# A Nanobody CDR3 Against a Plant Beta-Galactosidase, Replacement by Replacement

The target is beta-galactosidase from rosids, and the sequence used here may be only one domain of it.

Target sequence: MSQSPEVRLSCEHGWHIAAINFASFGTPEGKCGTFTPGNCHADMLTIVKKACIGQDGCSIPISAAKLGDPCPGVVKRFVVEALCSE

Starting binder, a nanobody, numbered sequentially along the chain: QVQLQESGGGLVQAGGSLRLSCAASGTIFSLSDAGWYRQAPGKERELVASISRGGSTNYADSVKGRFTISRDNAKNTVYLQMNSLKPEDTAVYYCAVILSRSGRVAILEVYWGQGTQVTVSS

Predicted structure:
Amino acid sequence: MSQSPEVRLSCEHGWHIAAINFASFGTPEGKCGTFTPGNCHADMLTIVKKACIGQDGCSIPISAAKLGDPCPGVVKRFVVEALCSE
Amino acid sequence: QVQLQESGGGLVQAGGSLRLSCAASGTIFSLSDAGWYRQAPGKERELVASISRGGSTNYADSVKGRFTISRDNAKNTVYLQMNSLKPEDTAVYYCAVILSRSGRVAILEVYWGQGTQVTVSS
């Protein structure tokens, strides 16, 4: 039938996800090390931590129904930054 | 920063064809996975077709044999050729680009377009 949209976050081979530094659905700004929420922000930190911490990779749902919609009518993106360690 | 520009939607009679295009502006499209999603009124957004950076494709059962996803990395563009259109294909179609990087810091970024309406009349 239809497939739920999911995306995969993973570390390099032999490493695991030790921390989630940033997770947002909305209009985040910045780049690696400087991500900040924009005017539209659903905080995804808890959801991503539960799915990902301690694993070498994880699948994250990306539908608005699963993530919430902090600003209907605005084109949105999803950003996660994670720290990996041995 | 990645921006997505969709085109090619419109009104078409059942049995007809449309070709959707999604042009990505940015520096790393060749390292991205891409896909087309659709959302009809009152329904969840669903995957229609996907194409990996290496060219592997997947399709929803409802469109298999009728739709073809393709990519042109030189033009930073992903396409959806839709043939034999049916009224149940009526939806807003969204392009998506997935960027991921592994390393000491892993990053996942998902971008969507604004969507383009496809309406199939009988």

The structures and the effects on binding described here all come from a prediction model, not from measurement, and may not reflect real binding.

## CDR3 around Ser10, Cys32 and Trp15

The first variant combined Ser102Glu/Ile107Thr, both in the binder's CDR3. Ser102 made a hydrogen bond to the backbone of the target's Ser10, while Ile107 lay against the target's Cys32 and Phe35. In silico, the Ser102Glu/Ile107Thr variant's predicted affinity improved over the starting design, so it became the parent. Glu102 now rested on Ser10 without the hydrogen bond, and Thr107 contacted Cys32 and Glu81. A likely reason is that a small polar side chain suits the neighborhood of charged Glu81 better than a greasy one.

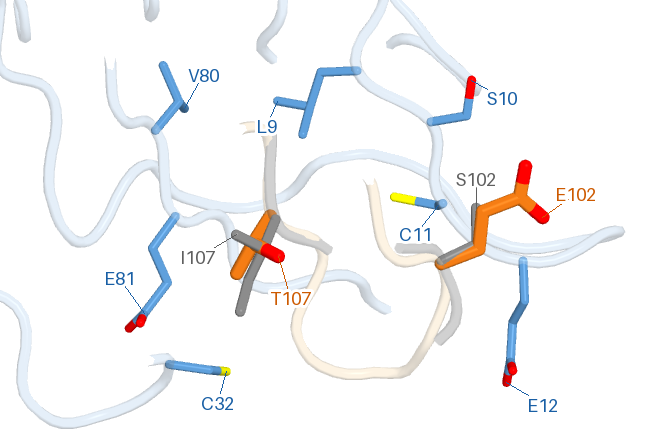
Close-up of Ser102Glu/Ile107Thr, with the old side chains in gray, the new ones in orange and the target's residues, among them Ser10, Cys32 and Glu81, in blue. Each close-up shows one of several predicted models, with close polar atoms joined by dashes; the text counts only contacts that most of the models share.

The next variant carried Thr57Ile/Ser100Thr/Glu102Thr/Arg104Pro. Neither Thr57, in CDR2, nor Ser100 had a lasting contact with the target. Glu102 sat on Ser10, and Arg104 lay against Trp15 while its backbone hydrogen-bonded with that of Cys84. Tagged Thr57Ile/Ser100Thr/Glu102Thr/Arg104Pro, the binder was now predicted to bind the target more readily, and it became the new parent. Pro104 gave up Trp15 but kept the backbone bond. Thr102 made only light contact with Ser10, Cys11 and Glu12, and Thr100 grazed Arg8. Removing the negative charge at 102, close to the target's acidic Glu12, may have helped, though four replacements arrived together.

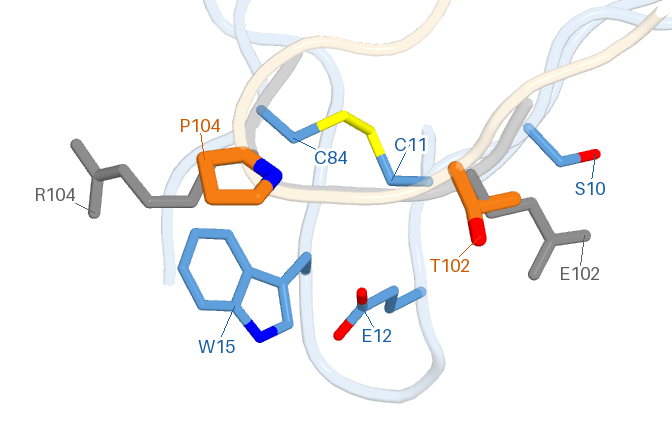
Close-up of Glu102Thr and Arg104Pro near the target's Ser10, Glu12, Trp15 and Cys84.

## The run from Gly103 to Leu108

Gly103Gln/Leu108Tyr came next. In the parent, Gly103 lightly touched Glu12 and Cys84. Leu108 nestled against Val7, Arg8 and Leu9, and its backbone was hydrogen-bonded with that of Val80. Here Gly103Gln/Leu108Tyr lowered predicted binding by a wide margin, and the parent stayed in place. This happened despite new contacts: Gln103 reached Glu12 and Trp15, and Tyr108's side chain hydrogen-bonded to the backbone of Glu6. Tyr108 lost Leu9, however, while the binder's Val110 let go of Val7 and Phe78, and its Trp112 let go of Arg77. The larger side chains may have disturbed their neighbors.

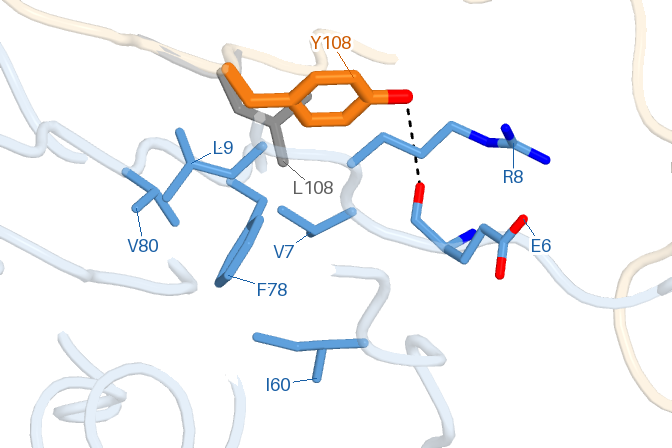
Close-up of Leu108Tyr, with the target's Glu6, Val7, Leu9 and Val80 among the residues drawn.

The following variant was Gly103Glu/Pro104Asp, placing two acids where Gly103 had brushed Glu12 and Cys84 and Pro104 had offered only its backbone bond with Cys84. For the binder carrying Gly103Glu/Pro104Asp, the association with the target was predicted to be disfavored relative to the parent, which was kept. The direct contacts at both positions were essentially unchanged, so they do not account for the drop. Repulsion between the added negative charges and the target's Glu12 is a plausible cause.

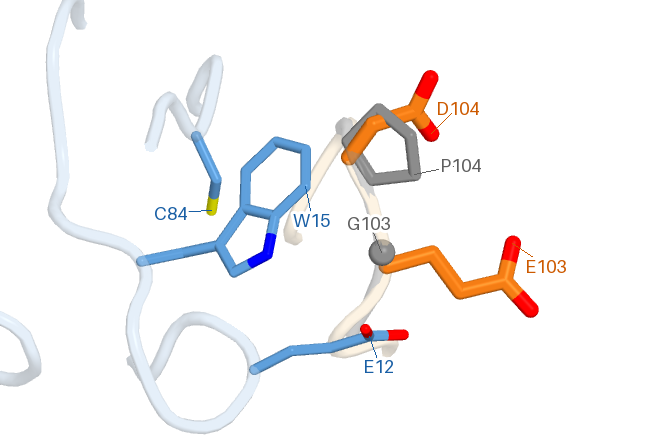
Close-up of Gly103Glu/Pro104Asp beside the target's Glu12, Trp15 and Cys84.

Thr107Ser/Leu108Pro then altered two adjoining residues. Thr107 had been in contact with Cys32 and Glu81, and Leu108 with Val7, Arg8 and Leu9, along with its backbone bond to Val80. Judged against the parent, Thr107Ser/Leu108Pro conferred much diminished predicted binding to the target, and the parent remained. The model could not place either new side chain reliably, so no contacts can be read from it. One possible reason is that proline lacks the backbone N–H of other residues, a poor match for a stretch held by backbone hydrogen bonds.

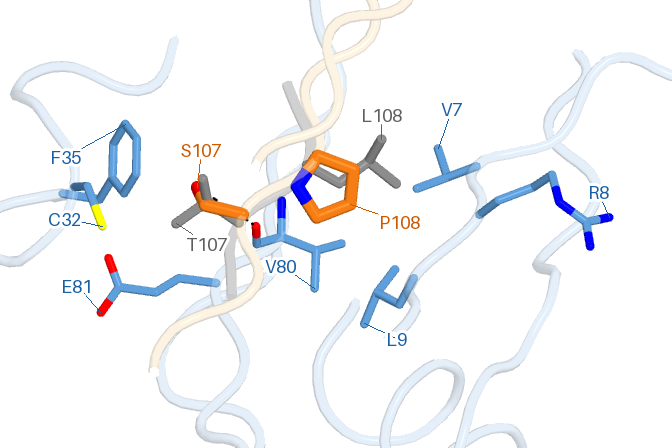
Close-up of Thr107Ser/Leu108Pro, with the target's Val7, Leu9, Cys32 and Val80 among the residues drawn.

Pro104Thr/Thr107Ile returned isoleucine to 107, replacing a threonine that touched Cys32 and Glu81. It also replaced Pro104, whose one link was the backbone bond with Cys84. In silico, the Pro104Thr/Thr107Ile variant's predicted affinity declined relative to the parent, which was retained. Thr104 gained Trp15 and kept the backbone bond, and Ile107 swapped Glu81 for Phe35. In exchange, the binder's Arg101 lost Cys32, Glu109 lost Phe35 and Trp112 lost Arg77. Those losses may outweigh the gains.

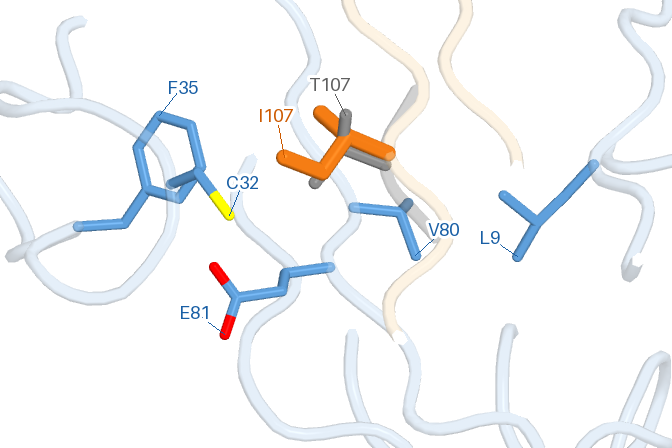
Close-up of Thr107Ile near the target's Cys32, Phe35, Val80 and Glu81.

Thr102Ser/Thr107Ile tried the same isoleucine with a different partner. Thr102 had lightly touched Ser10, Cys11 and Glu12, and Thr107 again contacted Cys32 and Glu81. Tagged Thr102Ser/Thr107Ile, the binder was now predicted to bind the target less readily, and the parent carried on. Ser102 kept faint contact with Ser10 and Glu12 but not Cys11. Ile107 once more moved to Cys32 and Phe35, and Arg101 and Glu109 again lost their packing. As before, a greasy side chain probably serves less well than threonine near Glu81.

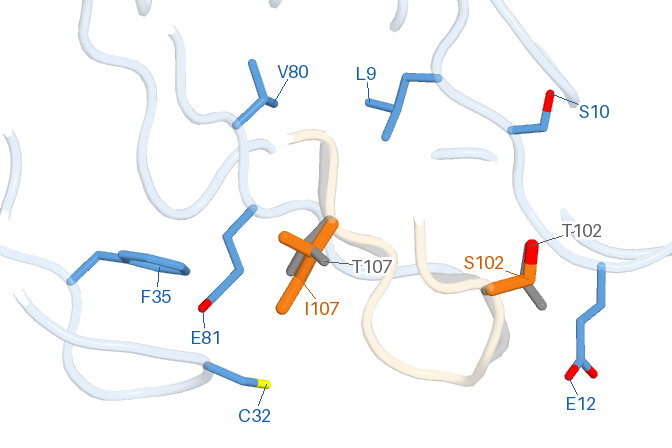
Close-up of Thr102Ser/Thr107Ile, with the target's Ser10, Glu12, Cys32 and Phe35 among the residues drawn.

## Leu108 and its surroundings

Asn58Gln/Leu108Asp paired a CDR2 replacement with one in CDR3. Asn58 had no lasting target contact; Leu108 had its packing on Val7, Arg8 and Leu9 and its backbone bond with Val80. Here Asn58Gln/Leu108Asp lowered predicted binding strongly, and the parent was unchanged. Gln58 merely grazed Met1. Asp108 kept Val7, Arg8 and the backbone bond, and its side chain hydrogen-bonded to the backbone of Arg8, but Leu9 was lost. A charged group is probably costly among hydrophobic residues such as Val7 and Leu9.

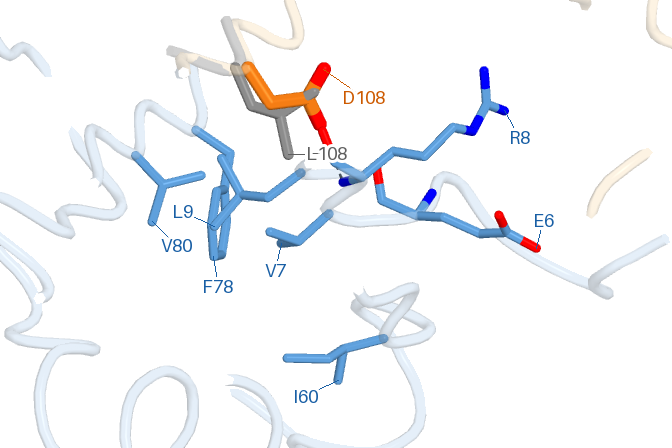
Close-up of Leu108Asp by the target's Val7, Arg8, Leu9 and Val80.

In Val105Arg/Leu108Tyr, tyrosine came back at 108 with a new companion. Val105 had packed against Cys32 and Glu81, and Leu108 held the contacts just described. For the binder carrying Val105Arg/Leu108Tyr, the association with the target was predicted to be disfavored relative to the parent, which stayed. Arg105 kept Cys32 but not Glu81, despite the opposite charges. Tyr108 again hydrogen-bonded through its side chain to the backbone of Glu6, gave up Leu9, and coincided with Val110 losing Val7. Tyrosine's bulk may be a poor substitute for leucine here.

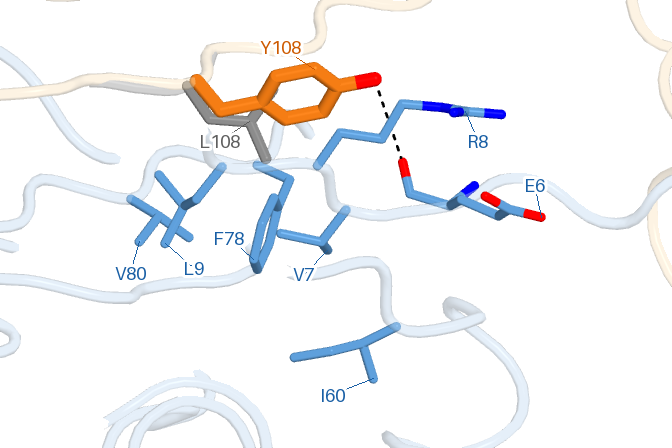
Close-up of Leu108Tyr, showing the target's Glu6, Val7, Leu9 and Val80 among others.

Four hydrophobic replacements followed together: Ile98Val/Pro104Leu/Val105Leu/Tyr111Leu. Ile98 had lightly touched Val7, Pro104 had its backbone bond with Cys84, Val105 met Cys32 and Glu81, and Tyr111 lay on Arg77. Judged against the parent, Ile98Val/Pro104Leu/Val105Leu/Tyr111Leu conferred diminished predicted binding to the target, and the parent held its place. Val98 packed more firmly on Val7, while Leu104 and Leu105 both reached Leu83. Glu109 even formed a salt bridge with Arg77. Leu111, though, barely met Arg77, and Trp112 lost it. Trading away an aromatic ring beside that arginine is one possible cost.

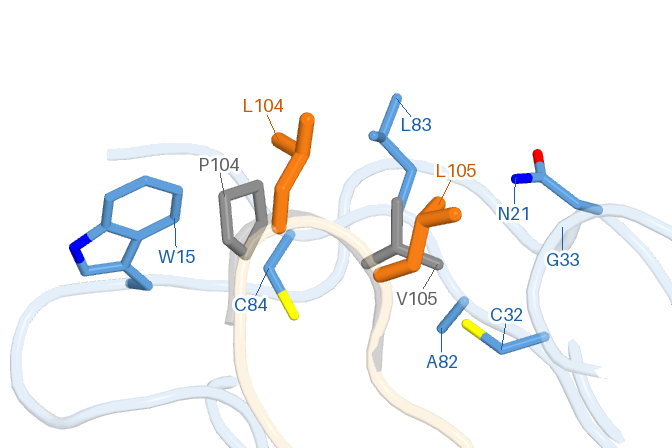
Close-up of Pro104Leu and Val105Leu near the target's Cys32, Leu83 and Cys84.

Gly103Tyr/Pro104Asp revisited aspartate at 104. Gly103 had only slight contact with Glu12 and Cys84, and Pro104 had its backbone bond with Cys84. In silico, the Gly103Tyr/Pro104Asp variant's predicted affinity declined relative to the parent, which was kept. Tyr103 gained nothing beyond the light contacts glycine already had. Asp104 kept the backbone bond and added Trp15, yet a negative charge near Glu12 may again have been unwelcome.

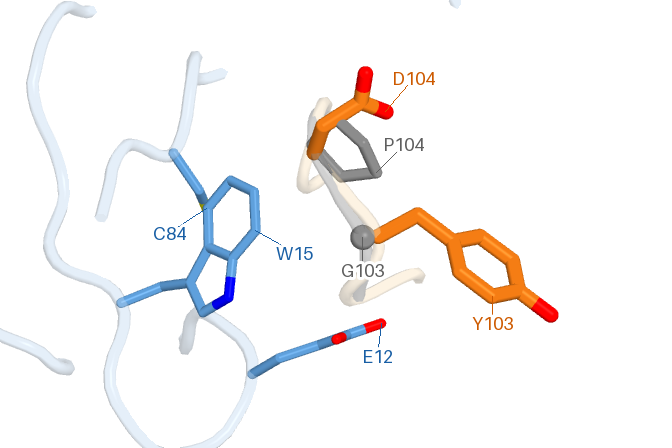
Close-up of Gly103Tyr/Pro104Asp beside the target's Glu12, Trp15 and Cys84.

Gly103Lys/Leu108Arg brought in two positive charges. Gly103 had brushed Glu12 and Cys84, and Leu108 had packed on Val7, Arg8 and Leu9 while its backbone bonded with Val80. Tagged Gly103Lys/Leu108Arg, the binder was now predicted to bind the target far less readily, so the parent stood. Neither new side chain was placed with confidence, which leaves the contacts unknown. Putting a positive charge at 108, near the target's Arg8 and several hydrophobic residues, is a likely problem.

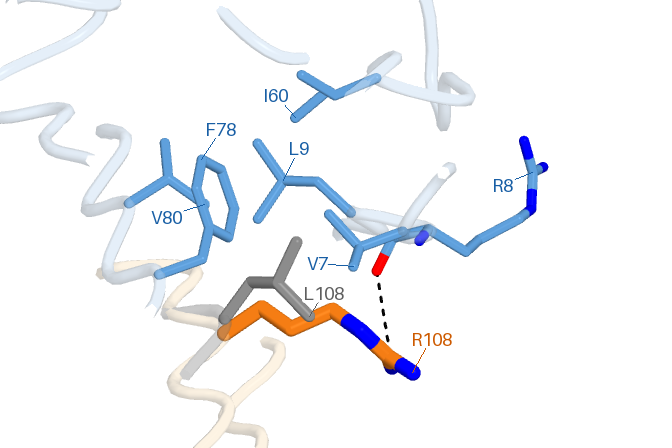
Close-up of Leu108Arg, with the target's Val7, Arg8, Leu9 and Val80 among the residues drawn.

## Positions 34 and 99, out of the target's reach

Ala34Pro/Leu99Phe replaced a CDR1 residue and a CDR3 residue, neither with a lasting target contact. Here Ala34Pro/Leu99Phe raised predicted binding, and the variant became the new parent. Pro34 and Phe99 did not touch the target either. Elsewhere, Thr102 settled on Ser10, and Leu108 gained Ile60 and side-chain packing on Val80 while losing Leu9. Arg101 lost its packing on Cys32, and Val110 lost Val7. Any benefit must be indirect, perhaps through the shape of the loops, and the contacts do not settle how.

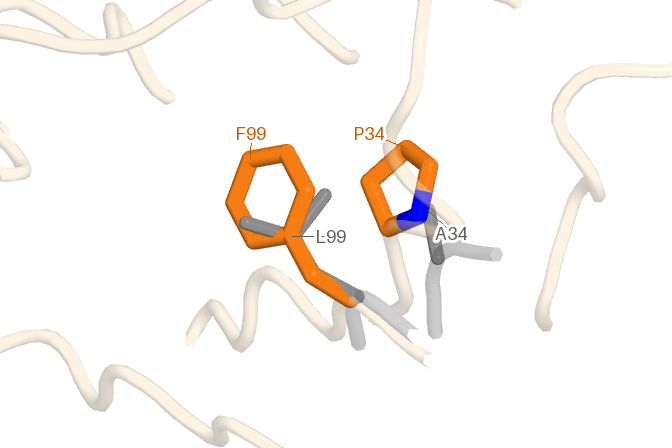
Close-up of Ala34Pro/Leu99Phe, where no target residue lies close enough to be drawn.

## Along CDR3 from Ile98 to Val110

Arg101Leu/Ala106Gly was built on that updated parent. Arg101 lightly touched Ser10 and Cys32, and Ala106 shared a backbone hydrogen bond with Ala82. For the binder carrying Arg101Leu/Ala106Gly, the association with the target was predicted to be disfavored relative to the parent, which remained. Leu101 kept only a faint touch on Ser10, and Gly106 preserved the backbone bond. Thr102 moved from Ser10 to Glu12, and Trp112 lost Lys76. The smaller contact at 101 may have contributed.

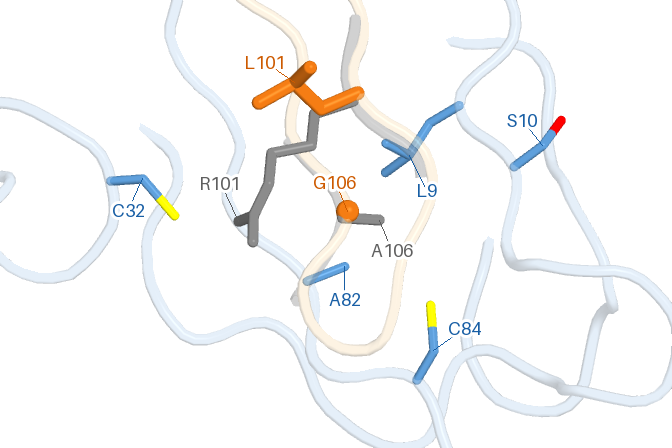
Close-up of Arg101Leu/Ala106Gly near the target's Ser10, Cys32 and Ala82.

Pro104Phe/Val105Ile/Thr107Lys/Leu108Ile changed much of the same stretch at once. Pro104 had its backbone bond with Cys84, Val105 and Thr107 each met Cys32 and Glu81, and Leu108 packed on Val7, Ile60 and Val80 as well as bonding with Val80 through its backbone. Judged against the parent, Pro104Phe/Val105Ile/Thr107Lys/Leu108Ile conferred much diminished predicted binding to the target, and the parent was retained. Phe104 added Trp15, and Ile105 kept both of valine's contacts. Lys107 left Cys32 and Glu81 for Phe35, and Ile108 exchanged Ile60 and Val80 packing for Leu9. The long, charged lysine may fit poorly where threonine sat.

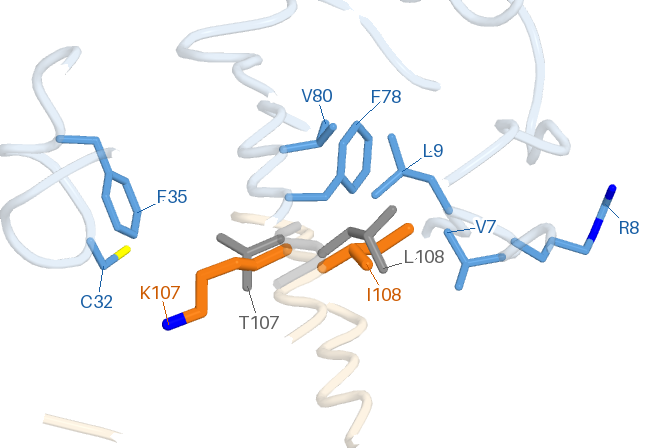
Close-up of Thr107Lys and Leu108Ile, with the target's Val7, Leu9, Phe35 and Val80 among the residues drawn.

Next came Ile98Met/Arg101His/Val105Lys/Val110Gly. Ile98 packed on Val7, Arg101 lightly touched Ser10 and Cys32, and Val105 met Cys32 and Glu81. Val110 packed on Ile62 and shared a backbone bond with Phe78. In silico, the Ile98Met/Arg101His/Val105Lys/Val110Gly variant's predicted affinity declined sharply relative to the parent, which stayed. The whole binder shifted on the target. Met98 added Phe78 and Lys105 kept its contacts, but His101 lost the target and Gly110 retained only the backbone bond. Glycine has no side chain to pack on Ile62, a likely part of the loss.

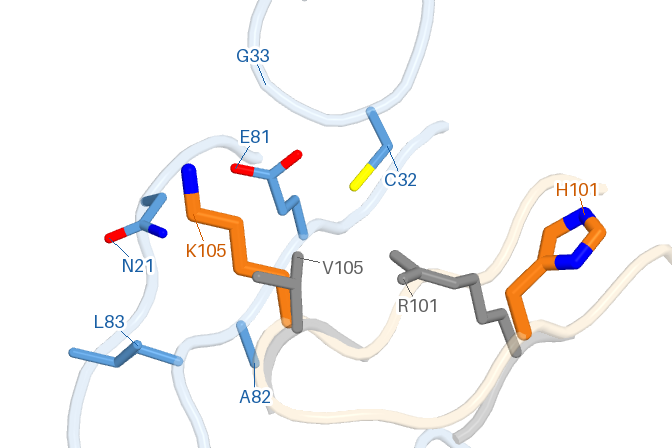
Close-up of Arg101His and Val105Lys near the target's Cys32, Glu81 and Leu83.

Thr107Ala/Val110Arg tested 110 again. Thr107 had packed on Cys32 and Glu81, and Val110 on Ile62, with its backbone bond to Phe78. Tagged Thr107Ala/Val110Arg, the binder was now predicted to bind the target far less readily, and the parent was unchanged. Ala107 made only passing contacts, including Cys32 and Glu81. Arg110 kept the backbone bond and packed on both Val7 and Ile62, but a charged side chain is probably a poor partner for those hydrophobic residues. Glu44, in the binder's framework, also lost Ala65.

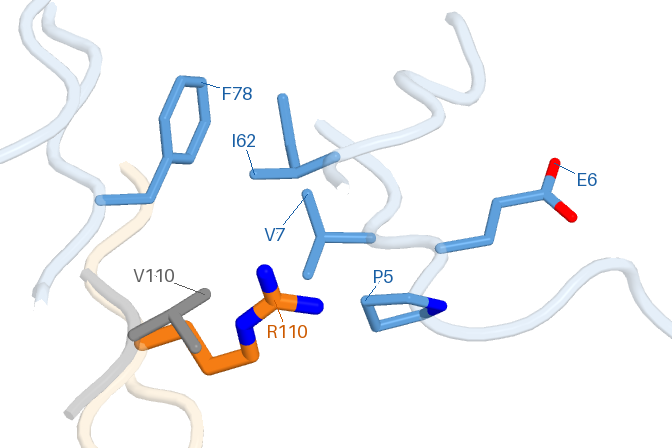
Close-up of Val110Arg by the target's Val7, Ile62 and Phe78.

The last variant was Thr100Gln/Pro104Ile. Thr100 had lightly touched Val7 and Arg8, and Pro104 again offered its backbone bond with Cys84. Here Thr100Gln/Pro104Ile lowered predicted binding, so the parent was kept. Gln100 packed on Val7, and Ile104 gained Trp15 without losing the backbone bond. Meanwhile Thr102 lost Ser10, Leu108 lost its packing on Val80, and Trp112 lost Lys76. The local gains may not have paid for those losses.

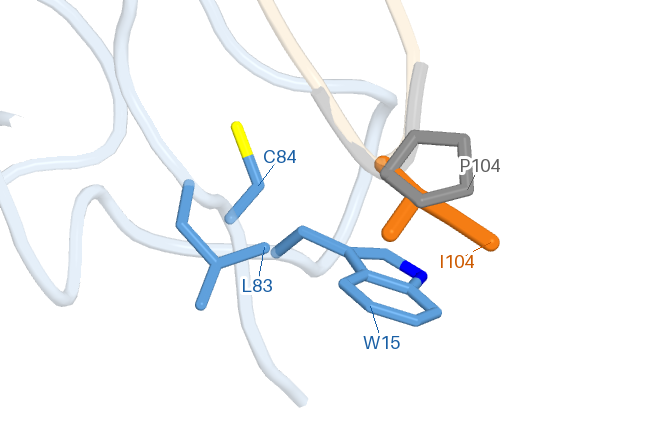
Close-up of Pro104Ile near the target's Trp15, Leu83 and Cys84.

The best design overall was therefore the Ala34Pro/Leu99Phe variant, which also carries the replacements accepted before it. It was predicted to bind far better than the starting nanobody.

Final binder sequence: QVQLQESGGGLVQAGGSLRLSCAASGTIFSLSDPGWYRQAPGKERELVASISRGGSINYADSVKGRFTISRDNAKNTVYLQMNSLKPEDTAVYYCAVIFTRTGPVATLEVYWGQGTQVTVSS

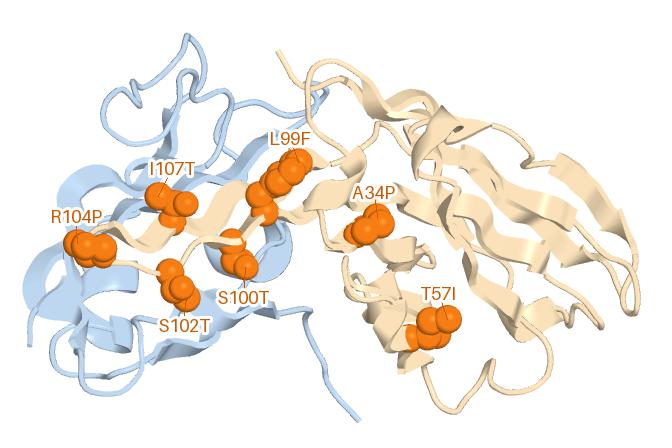
The whole final complex, with the target in pale blue, the binder in pale orange and the side chains that differ from the start as orange spheres.

## What this target wants from a binder

The predictions favor a CDR3 that runs beside the target and trades backbone hydrogen bonds with Phe78, Val80, Ala82 and Cys84. Those bonds are not enough alone, since many weaker variants kept them.

At 108, leucine is favored against Val7, Ile60 and Val80. Variants with tyrosine, proline, aspartate, arginine or isoleucine there all fared worse, though always with other replacements present. Valine at 110 suits Ile62, and the variants with glycine or arginine fell far behind. Valine at 105 also outlasted arginine, leucine, isoleucine and lysine.

At 107, beside Cys32 and Glu81, the predictions favor threonine. Isoleucine, serine, lysine and alanine each appeared in a weaker variant, and isoleucine did so twice. Threonine is also the favored choice at 102, near Ser10 and Glu12, although no variant isolates it.

Gly103 and Pro104 are best left alone. Larger or charged residues at 103 never came with a gain, and neither did any replacement of Pro104, even when it recovered contact with Trp15. Extra acids near Glu12 look especially doubtful. Finally, residues 34 and 99 are a reminder that positions without target contact can matter, even if the predicted structures do not show why.